# Reshaping a nanobody against the UPF0235 protein G4V39_08120

The surface covered by this nanobody was a patch of beta strands and adjoining loops on G4V39_08120, a UPF0235 protein from Thermodesulfobacteriaceae. It brought a stretch near the N-terminus together with two later segments, mixing greasy side chains with small polar and positively charged ones.

Target sequence: MDPIVSHPQGVILKIHVQPRAKKTEIVGRHGQAVKIRLAAPPVDGRANEALVAYLAKILSRPRTDFSIISGAKGREKKILIRGATIEEVTKAFGV

Starting nanobody: QVQLVETGGGLVQAGGSLRLSCATSGFTSDILSMGWYRQAPGKERELVASIFENGPTLYADSVKGRFTISRDNAKNTISLEMNSLKPDDTAVYYCNILLDSSPGQNNWGQGTQVTVSS

Backbone model:
């Protein structure tokens, strides 16, 4: 199962979040997900906002393109990136 | 083999209601998303509504407040309840599922016609 999946509206990205990091960074492939260390307290509102802000910056896309479709309150998350391509997301996250 | 069968289309007067249903079968992979899309003559296929594996939904602006997508996991079906129908809702409606496979697999039904008369 792939960490980056084509969807009719864009791409679904599977993420494993490690919170409370010193800096936000992409670690790489972690099983069927991309591991991201997140400089934010664990889960819920703030962590999710920080994650979306980071992804939006990496892809140079507005935050409104990103929707958390699974795992809003957990560390295993799936995010829909509307209008994104597999190529662009794969390049950005190195998987 | 993955199969998607849409039912519930038909002719209805403006202001009326219809309920579409999509029965899915022929797969063992987990479902990442399910959705309804529509295509009117001379137009491209467009999103109507999506529902994701853990319940979040997404609607086209043109149908918000009028249409409701729902999922019955036990029967592997999705439904679209369409209320306050308008002539502009006339289209062929397609069911879609995205399977969590490698590579991910989008599957489409054959479509069901919805016609809304003025």

All structures and outcomes here were predicted by a structural model, so they are plausible but untested by experiment. Numbering runs sequentially along each chain, with no antibody scheme, and residues belong to the binder unless labelled as the target's. Each candidate was built on the best design up to that point, called the parent.

## Threonine in place of Asn54, valine in place of Pro56, isoleucine in place of Leu58

All three swaps fell in CDR2. Asn54 had hydrogen-bonded to target Ser70, Pro56 had rested on target Ile69, and Leu58 had only grazed target Leu80 and Arg82. The candidate came out ahead in the prediction and became the parent.

Thr54 lay along target Ile68, Ile69 and Ser70, hydrogen-bonding to the backbone of the first and pairing main chains with the second. Val56 touched target Ser67 and Ile69, while Ile58 met target Gln9, Leu80 and Arg82. Nearby, Phe52 reached target Leu80, and Glu53 gained a backbone bond to target Ile69 but lost its salt bridge to target Lys78. Closer pairing with the target strand probably helped, though no single swap could take the credit.

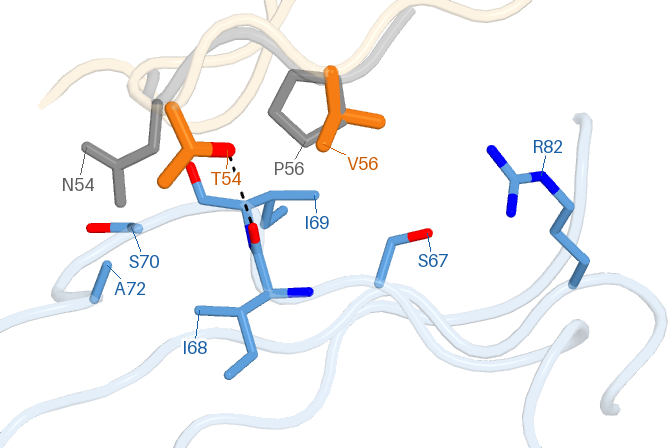
Threonine in place of Asn54 and valine in place of Pro56 near target Ile68, Ile69 and Ser70, overlaid on the new pose, with old side chains gray, new ones orange and target residues blue. In every panel, a dashed line is a polar contact in that particular model; the text follows the consensus of the predictions, so the two can differ.

## Glutamine in place of Phe52

The ring of Phe52, in CDR2, had sat against target His7, Ile69 and Leu80. With glutamine there, the design fell far behind in the prediction and had no reliable docking position. A polar amide was presumably a poor cover for this largely hydrophobic patch.

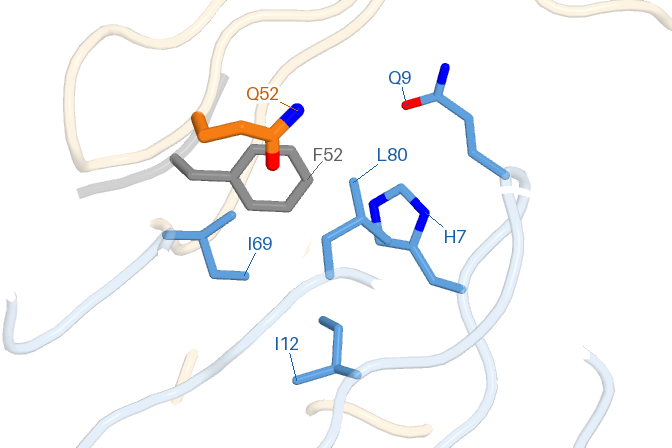
Glutamine in place of Phe52, beside target His7, Ile69 and Leu80.

## Glutamine in place of Val56, tyrosine in place of Asp100

Val56 had leaned on target Ser67 and Ile69, and Asp100 in CDR3 had formed salt bridges with target Lys14 and Lys78. The prediction put this pair far behind the parent.

In a shifted pose, Gln56 hydrogen-bonded to target Ser67 and Tyr100 to target Ser70, while Thr54 lost its backbone pairing with target Ile69. The new neutral bonds probably could not repay the loss of that pairing and the salt bridges.

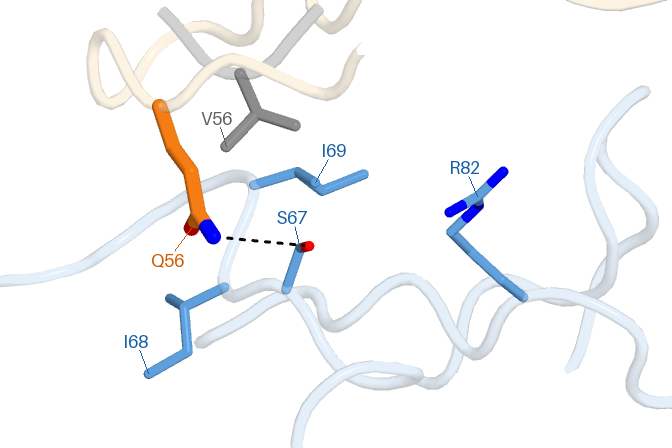
Glutamine in place of Val56, near target Ser67 and Ile69.

## Methionine in place of Glu53, isoleucine in place of Ser101, alanine in place of Ser102

Glu53 had bonded to target Ser70 and the backbone of target Ile69. In CDR3, Ser102 had touched target Met1, which Ser101 only brushed. This candidate came out far behind in the prediction. Its placement was too uncertain to read contacts from, so the loss of Glu53's polar side chain was only one suspect.

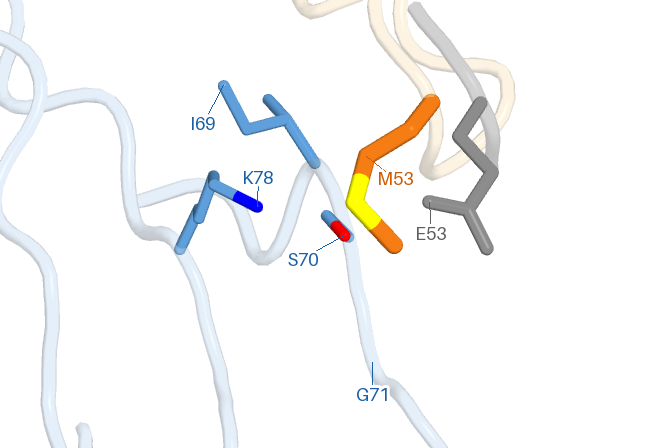
Methionine in place of Glu53, overlaid on the parent's pose near target Ile69, Ser70 and Lys78.

## Isoleucine in place of Phe52

This swap offered a branched hydrocarbon where the ring had met target His7, Ile69 and Leu80. It finished far behind in the prediction, without a dependable pose. Greasiness alone was apparently insufficient, and the ring's flat shape or reach may have mattered.

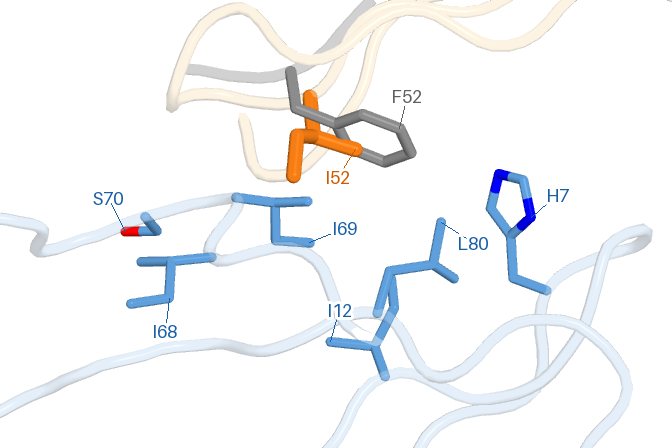
Isoleucine in place of Phe52, overlaid on the parent's pose near target His7, Ile69 and Leu80.

## Glutamine in place of Glu53

Glutamine kept the size of Glu53, the partner of target Ile69 and Ser70, while removing its charge. In the prediction, the candidate landed far behind.

Gln53 still bonded to target Ser70, but the binder shifted and that residue's backbone bond to target Ile69 disappeared. Attraction to nearby target Lys78 may have helped position the glutamate, although this parent had no salt bridge between them.

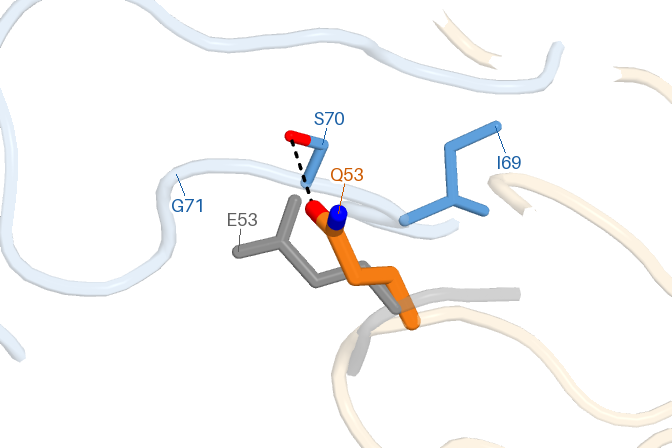
Glutamine in place of Glu53, beside target Ile69, Ser70 and Gly71.

## Tyrosine in place of Ser33, methionine in place of Phe52

Ser33 in CDR1 had just reached target His7, which Phe52 contacted along with target Ile69 and Leu80. Together the swaps came out far behind in the prediction, and no trustworthy complex emerged. Losing the ring again was a likely cause, though tyrosine might also have crowded the site.

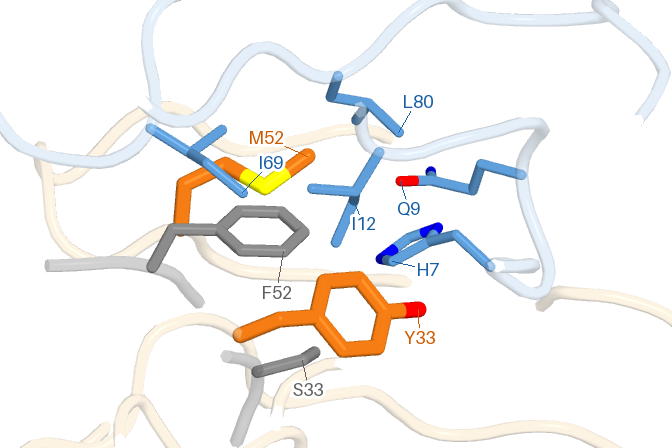
Methionine in place of Phe52 and tyrosine in place of Ser33, near target His7, Ile69 and Leu80.

## Alanine in place of Leu32, asparagine in place of Glu53, isoleucine in place of Thr54

Leu32 in CDR1 had rested against target Val5 and Lys78, while Glu53 and Thr54 had held the target strand from Ile68 to Ser70. The prediction left this candidate far behind, with its docking unresolved. Shrinking a hydrophobic contact while altering both strand-pairing residues plausibly removed too much support.

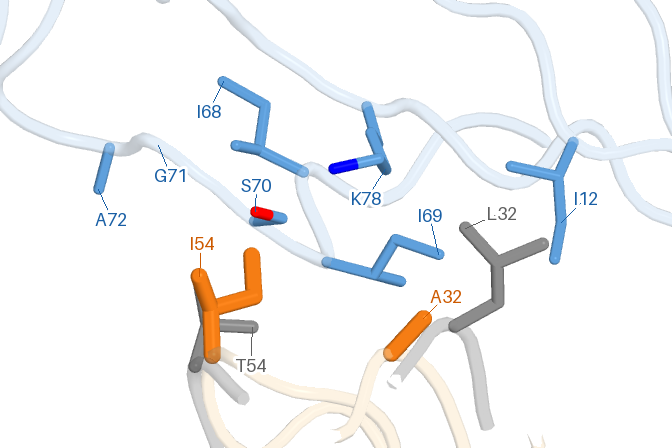
Isoleucine in place of Thr54 and alanine in place of Leu32, overlaid on the parent's pose near target Ile68, Ile69 and Lys78.

## Tryptophan in place of Leu32, asparagine in place of Ser102

Leu32 had contacted target Val5 and Lys78, and Ser102 had lain against target Met1. The design with both enlarged ended far behind in the prediction.

Trp32 pressed on target Ile12, Ile69 and Lys78, whereas Asn102 scarcely reached target Met1. These reasonable-looking contacts did not explain so large a drop.

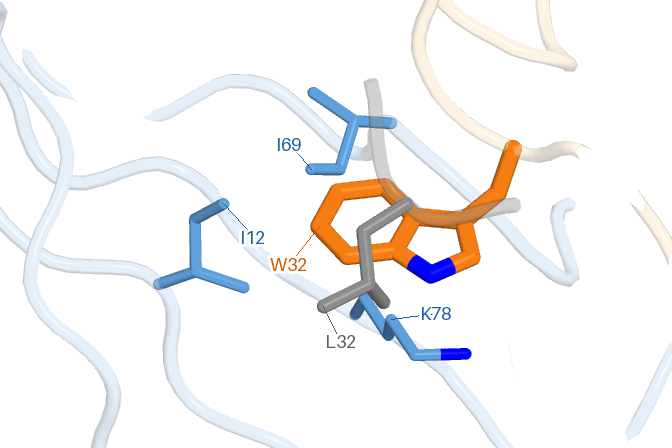
Tryptophan in place of Leu32 near target Ile12, Ile69 and Lys78, with the parent overlaid on the new pose.

## Isoleucine in place of Leu32, arginine in place of Ser33, tryptophan in place of Phe52

Between them, the old residues had covered target Val5, His7, Ile69, Lys78 and Leu80. This combination came out far behind in the prediction and could not be placed with confidence. Arginine and tryptophan may have overfilled the space, but neither was tried alone.

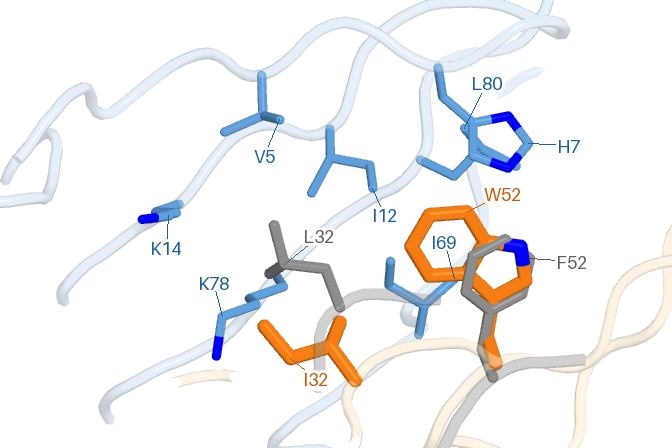
Tryptophan in place of Phe52 and isoleucine in place of Leu32, overlaid on the parent's pose near target Val5, His7, Ile69 and Leu80.

## Glycine in place of Ser50

Ser50 in CDR2 had hydrogen-bonded to target His7. Removing its side chain put the candidate behind in the prediction. Gly50 made no lasting contact, and Val56 slipped off target Ser67. The missing hydroxyl probably mattered, perhaps along with glycine's extra flexibility.

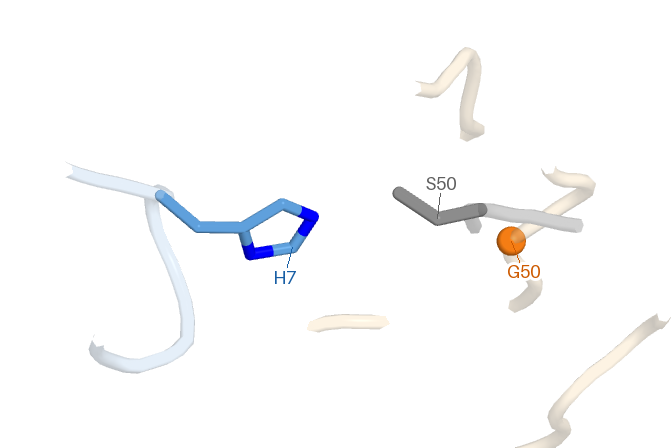
Glycine in place of Ser50, beside target His7.

## Phenylalanine in place of Thr57

Thr57, also in CDR2, had no consistent contact with the target. The candidate came out behind its parent in the prediction.

Phe57 had none either, yet the pose moved. Tyr37 and Ser50 gained hydrogen bonds to target Gln9, while Phe52 left target His7 and Glu53 lost its backbone bond to target Ile69. The cost was presumably indirect, through the shape of CDR2.

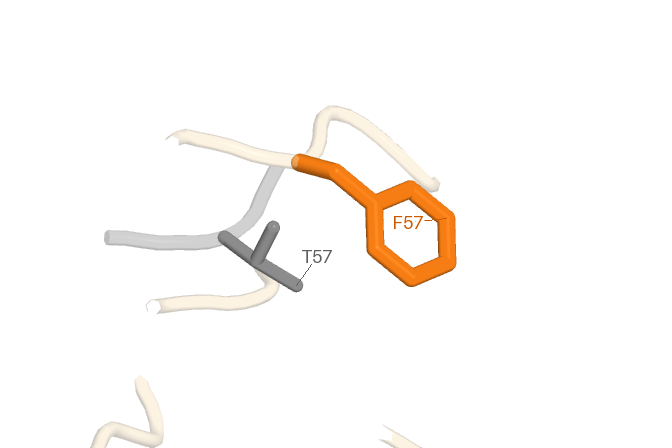
Phenylalanine in place of Thr57, with no target residue close enough to draw.

## Asparagine in place of Thr54, leucine in place of Val56

Thr54 had bonded to the backbone of target Ile68 and Ile69, and Val56 had touched target Ser67 and Ile69. The candidate came out about level in the prediction, so the parent stayed.

Asn54 made both backbone bonds, showing that they did not require threonine. Leu56 only skimmed the strand and Ile58 lost some packing, possibly offset by Glu53 regaining its salt bridge with target Lys78.

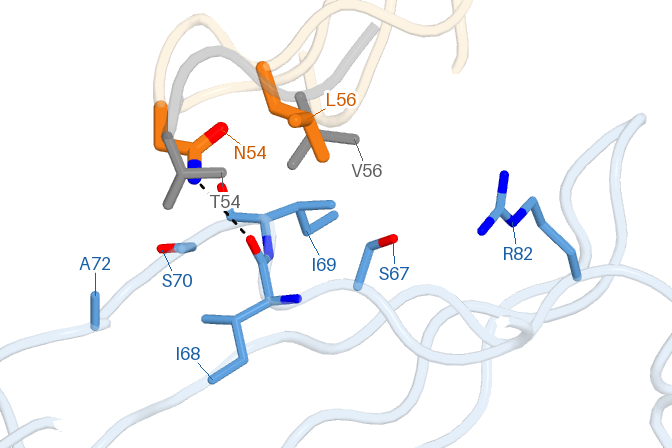
Asparagine in place of Thr54 and leucine in place of Val56, along target Ser67 to Ser70.

## Valine in place of Leu98

Leu98 in CDR3 had made only glancing contact with target Val5 and Ser6. Valine moved the design ahead in the prediction and was carried forward.

Val98 settled against target His7 as the pose shifted. Pro103 met target Val5, Asn106 met target Pro8, and Ser50 bonded to target Gln9, although Leu32 left target Val5 and Phe52 left target His7. The shorter side chain likely let CDR3 fit more closely against the target's N-terminal stretch. The bond to target Gln9 was a weaker explanation, since it had also appeared in candidates that fell behind.

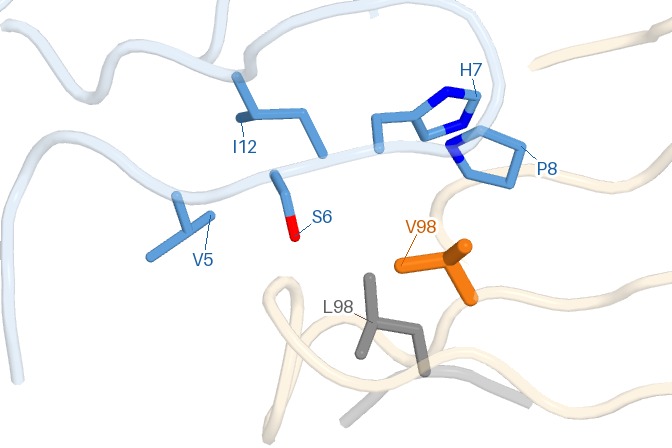
Valine in place of Leu98, near target Val5, Ser6, His7 and Pro8.

## Glutamate in place of Leu32, arginine in place of Gln105

In the new parent, Leu32 had lain against target Ile69, Ser70 and Lys78, while Gln105 in CDR3 had no regular target partner. The prediction placed this candidate far behind.

Glu32 formed a salt bridge with target Lys78 without reproducing leucine's packing. The hydrogen bonds from Ser33 to target His7 and Ser50 to target Gln9 vanished, as did Pro103's contact with target Val5. An ion pair apparently could not make up for those losses.

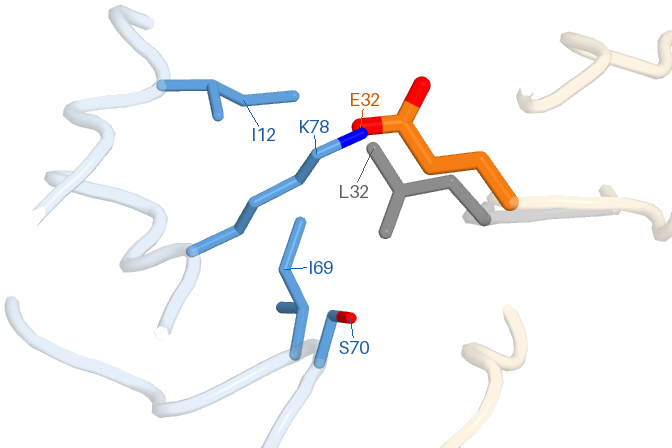
Glutamate in place of Leu32, near target Ile69, Ser70 and Lys78.

## Glutamate in place of both Leu32 and Asn106

Leu32 had touched target Ile69, Ser70 and Lys78, and Asn106 in CDR3 had touched target Pro8. This pairing came out behind in the prediction.

Glu32 again bridged to target Lys78 and also met target Ile12, while Glu106 stayed on target Pro8. In CDR2, hydrogen bonds to target Ile68 and Ser70 gave way and one to target Ile69 appeared. Both Glu32 candidates had now trailed, suggesting that charge suited this partly greasy site poorly, though neither isolated the swap.

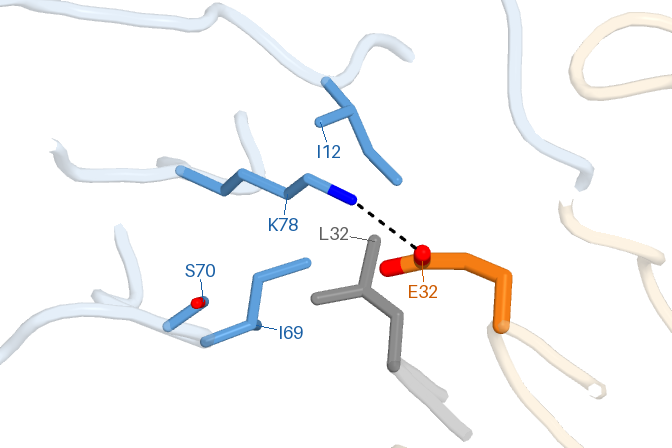
Glutamate in place of Leu32, beside target Ile12, Ile69 and Lys78.

## Tyrosine in place of Ile31, leucine in place of Tyr59, lysine in place of Ser101

Ile31 in CDR1 and Tyr59 in CDR2 had made no persistent target contact, and Ser101 had merely brushed target Met1. The result was roughly a tie in the prediction, and the swaps were not kept.

None of the new side chains engaged the target steadily. Gains and losses elsewhere, including Phe52 trading target Leu80 for target His7, seemed to cancel.

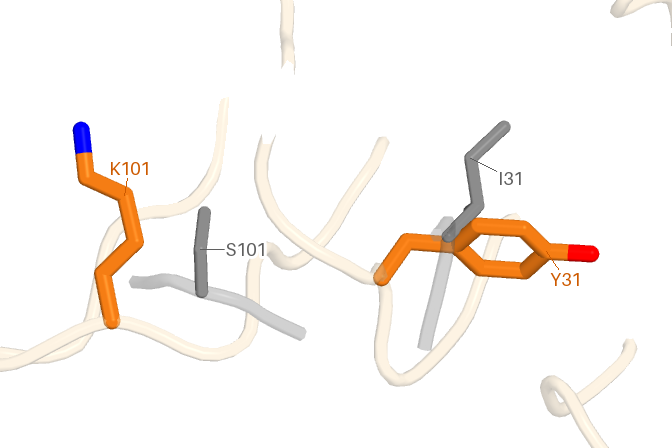
Lysine in place of Ser101 and tyrosine in place of Ile31, with the parent overlaid on the new pose and no target residue near enough to draw.

## Lysine in place of Leu32, aspartate in place of Ser33, proline in place of Gly104

Leu32 had sat against target Ile69, Ser70 and Lys78, Ser33 had bonded to target His7, and Gly104 in CDR3 had grazed target Val5 and Ser6. The trio dropped far behind in the prediction, with no credible pose. Lys32 may have been repelled by target Lys78, or proline may have forbidden a bend that glycine allowed.

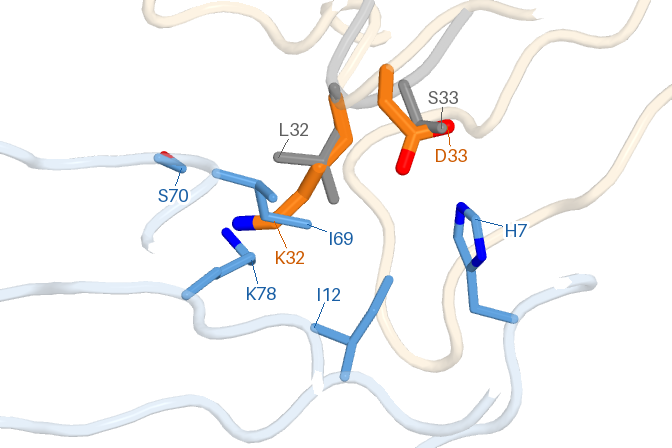
Lysine in place of Leu32 and aspartate in place of Ser33, overlaid on the parent's pose near target His7, Ile69 and Lys78.

## Arginine in place of Met34, alanine in place of Val56

Met34 in CDR1 had no stable target contact, and Val56 by now only skimmed target Ser67 and Ile68. This candidate came out ahead in the prediction, and both swaps were kept.

Arg34 found no steady target partner, and Ala56 just brushed target Ile68. The contacts did not explain the gain or reveal which swap produced it.

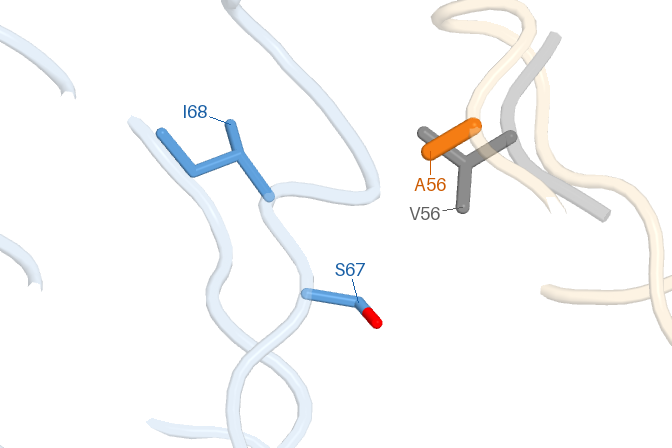
Alanine in place of Val56, beside target Ser67 and Ile68.

## The resulting design and what the predictions favored

The best design carried Arg34, Thr54, Ala56, Ile58 and Val98. It came out far ahead of the start in the prediction, with a confidently modelled interface.

Final nanobody: QVQLVETGGGLVQAGGSLRLSCATSGFTSDILSRGWYRQAPGKERELVASIFETGATIYADSVKGRFTISRDNAKNTISLEMNSLKPDDTAVYYCNIVLDSSPGQNNWGQGTQVTVSS

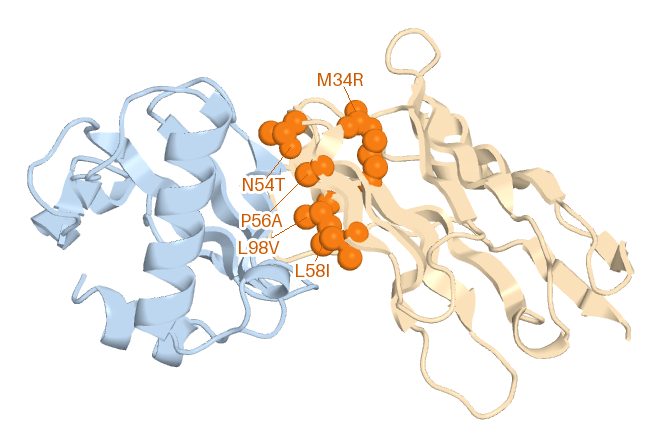
The whole final complex, with the target pale blue, the binder pale orange and side chains that differ from the start as orange spheres.

The predictions favored a CDR2 lying along the target strand from Ile68 to Ser70, with a small polar residue at 54, threonine or possibly asparagine, bonding to its backbone. Beside it, they favored Phe52 on target Ile69 and Leu80, Ile58 against target Arg82, and serines at 33 and 50 for hydrogen bonds to target His7 and Gln9. A medium hydrophobic side chain suited position 32, which ended on target Ile12.

In CDR3, the favored arrangement put compact Val98 on target His7 and Pro8 and acidic Asp100 against target Lys78. Pro103 covered target Val5, Gly104 paired backbones with target Ser6, and Asn106 rested on target Pro8.

The predictions argued against replacing Phe52 or Glu53, even though the latter was not among the final contacts, and against glycine at 50 or phenylalanine at 57. On the weaker evidence of combined swaps, they also discouraged removing the charge of Asp100 or adding bulk or charge at 32 and 33.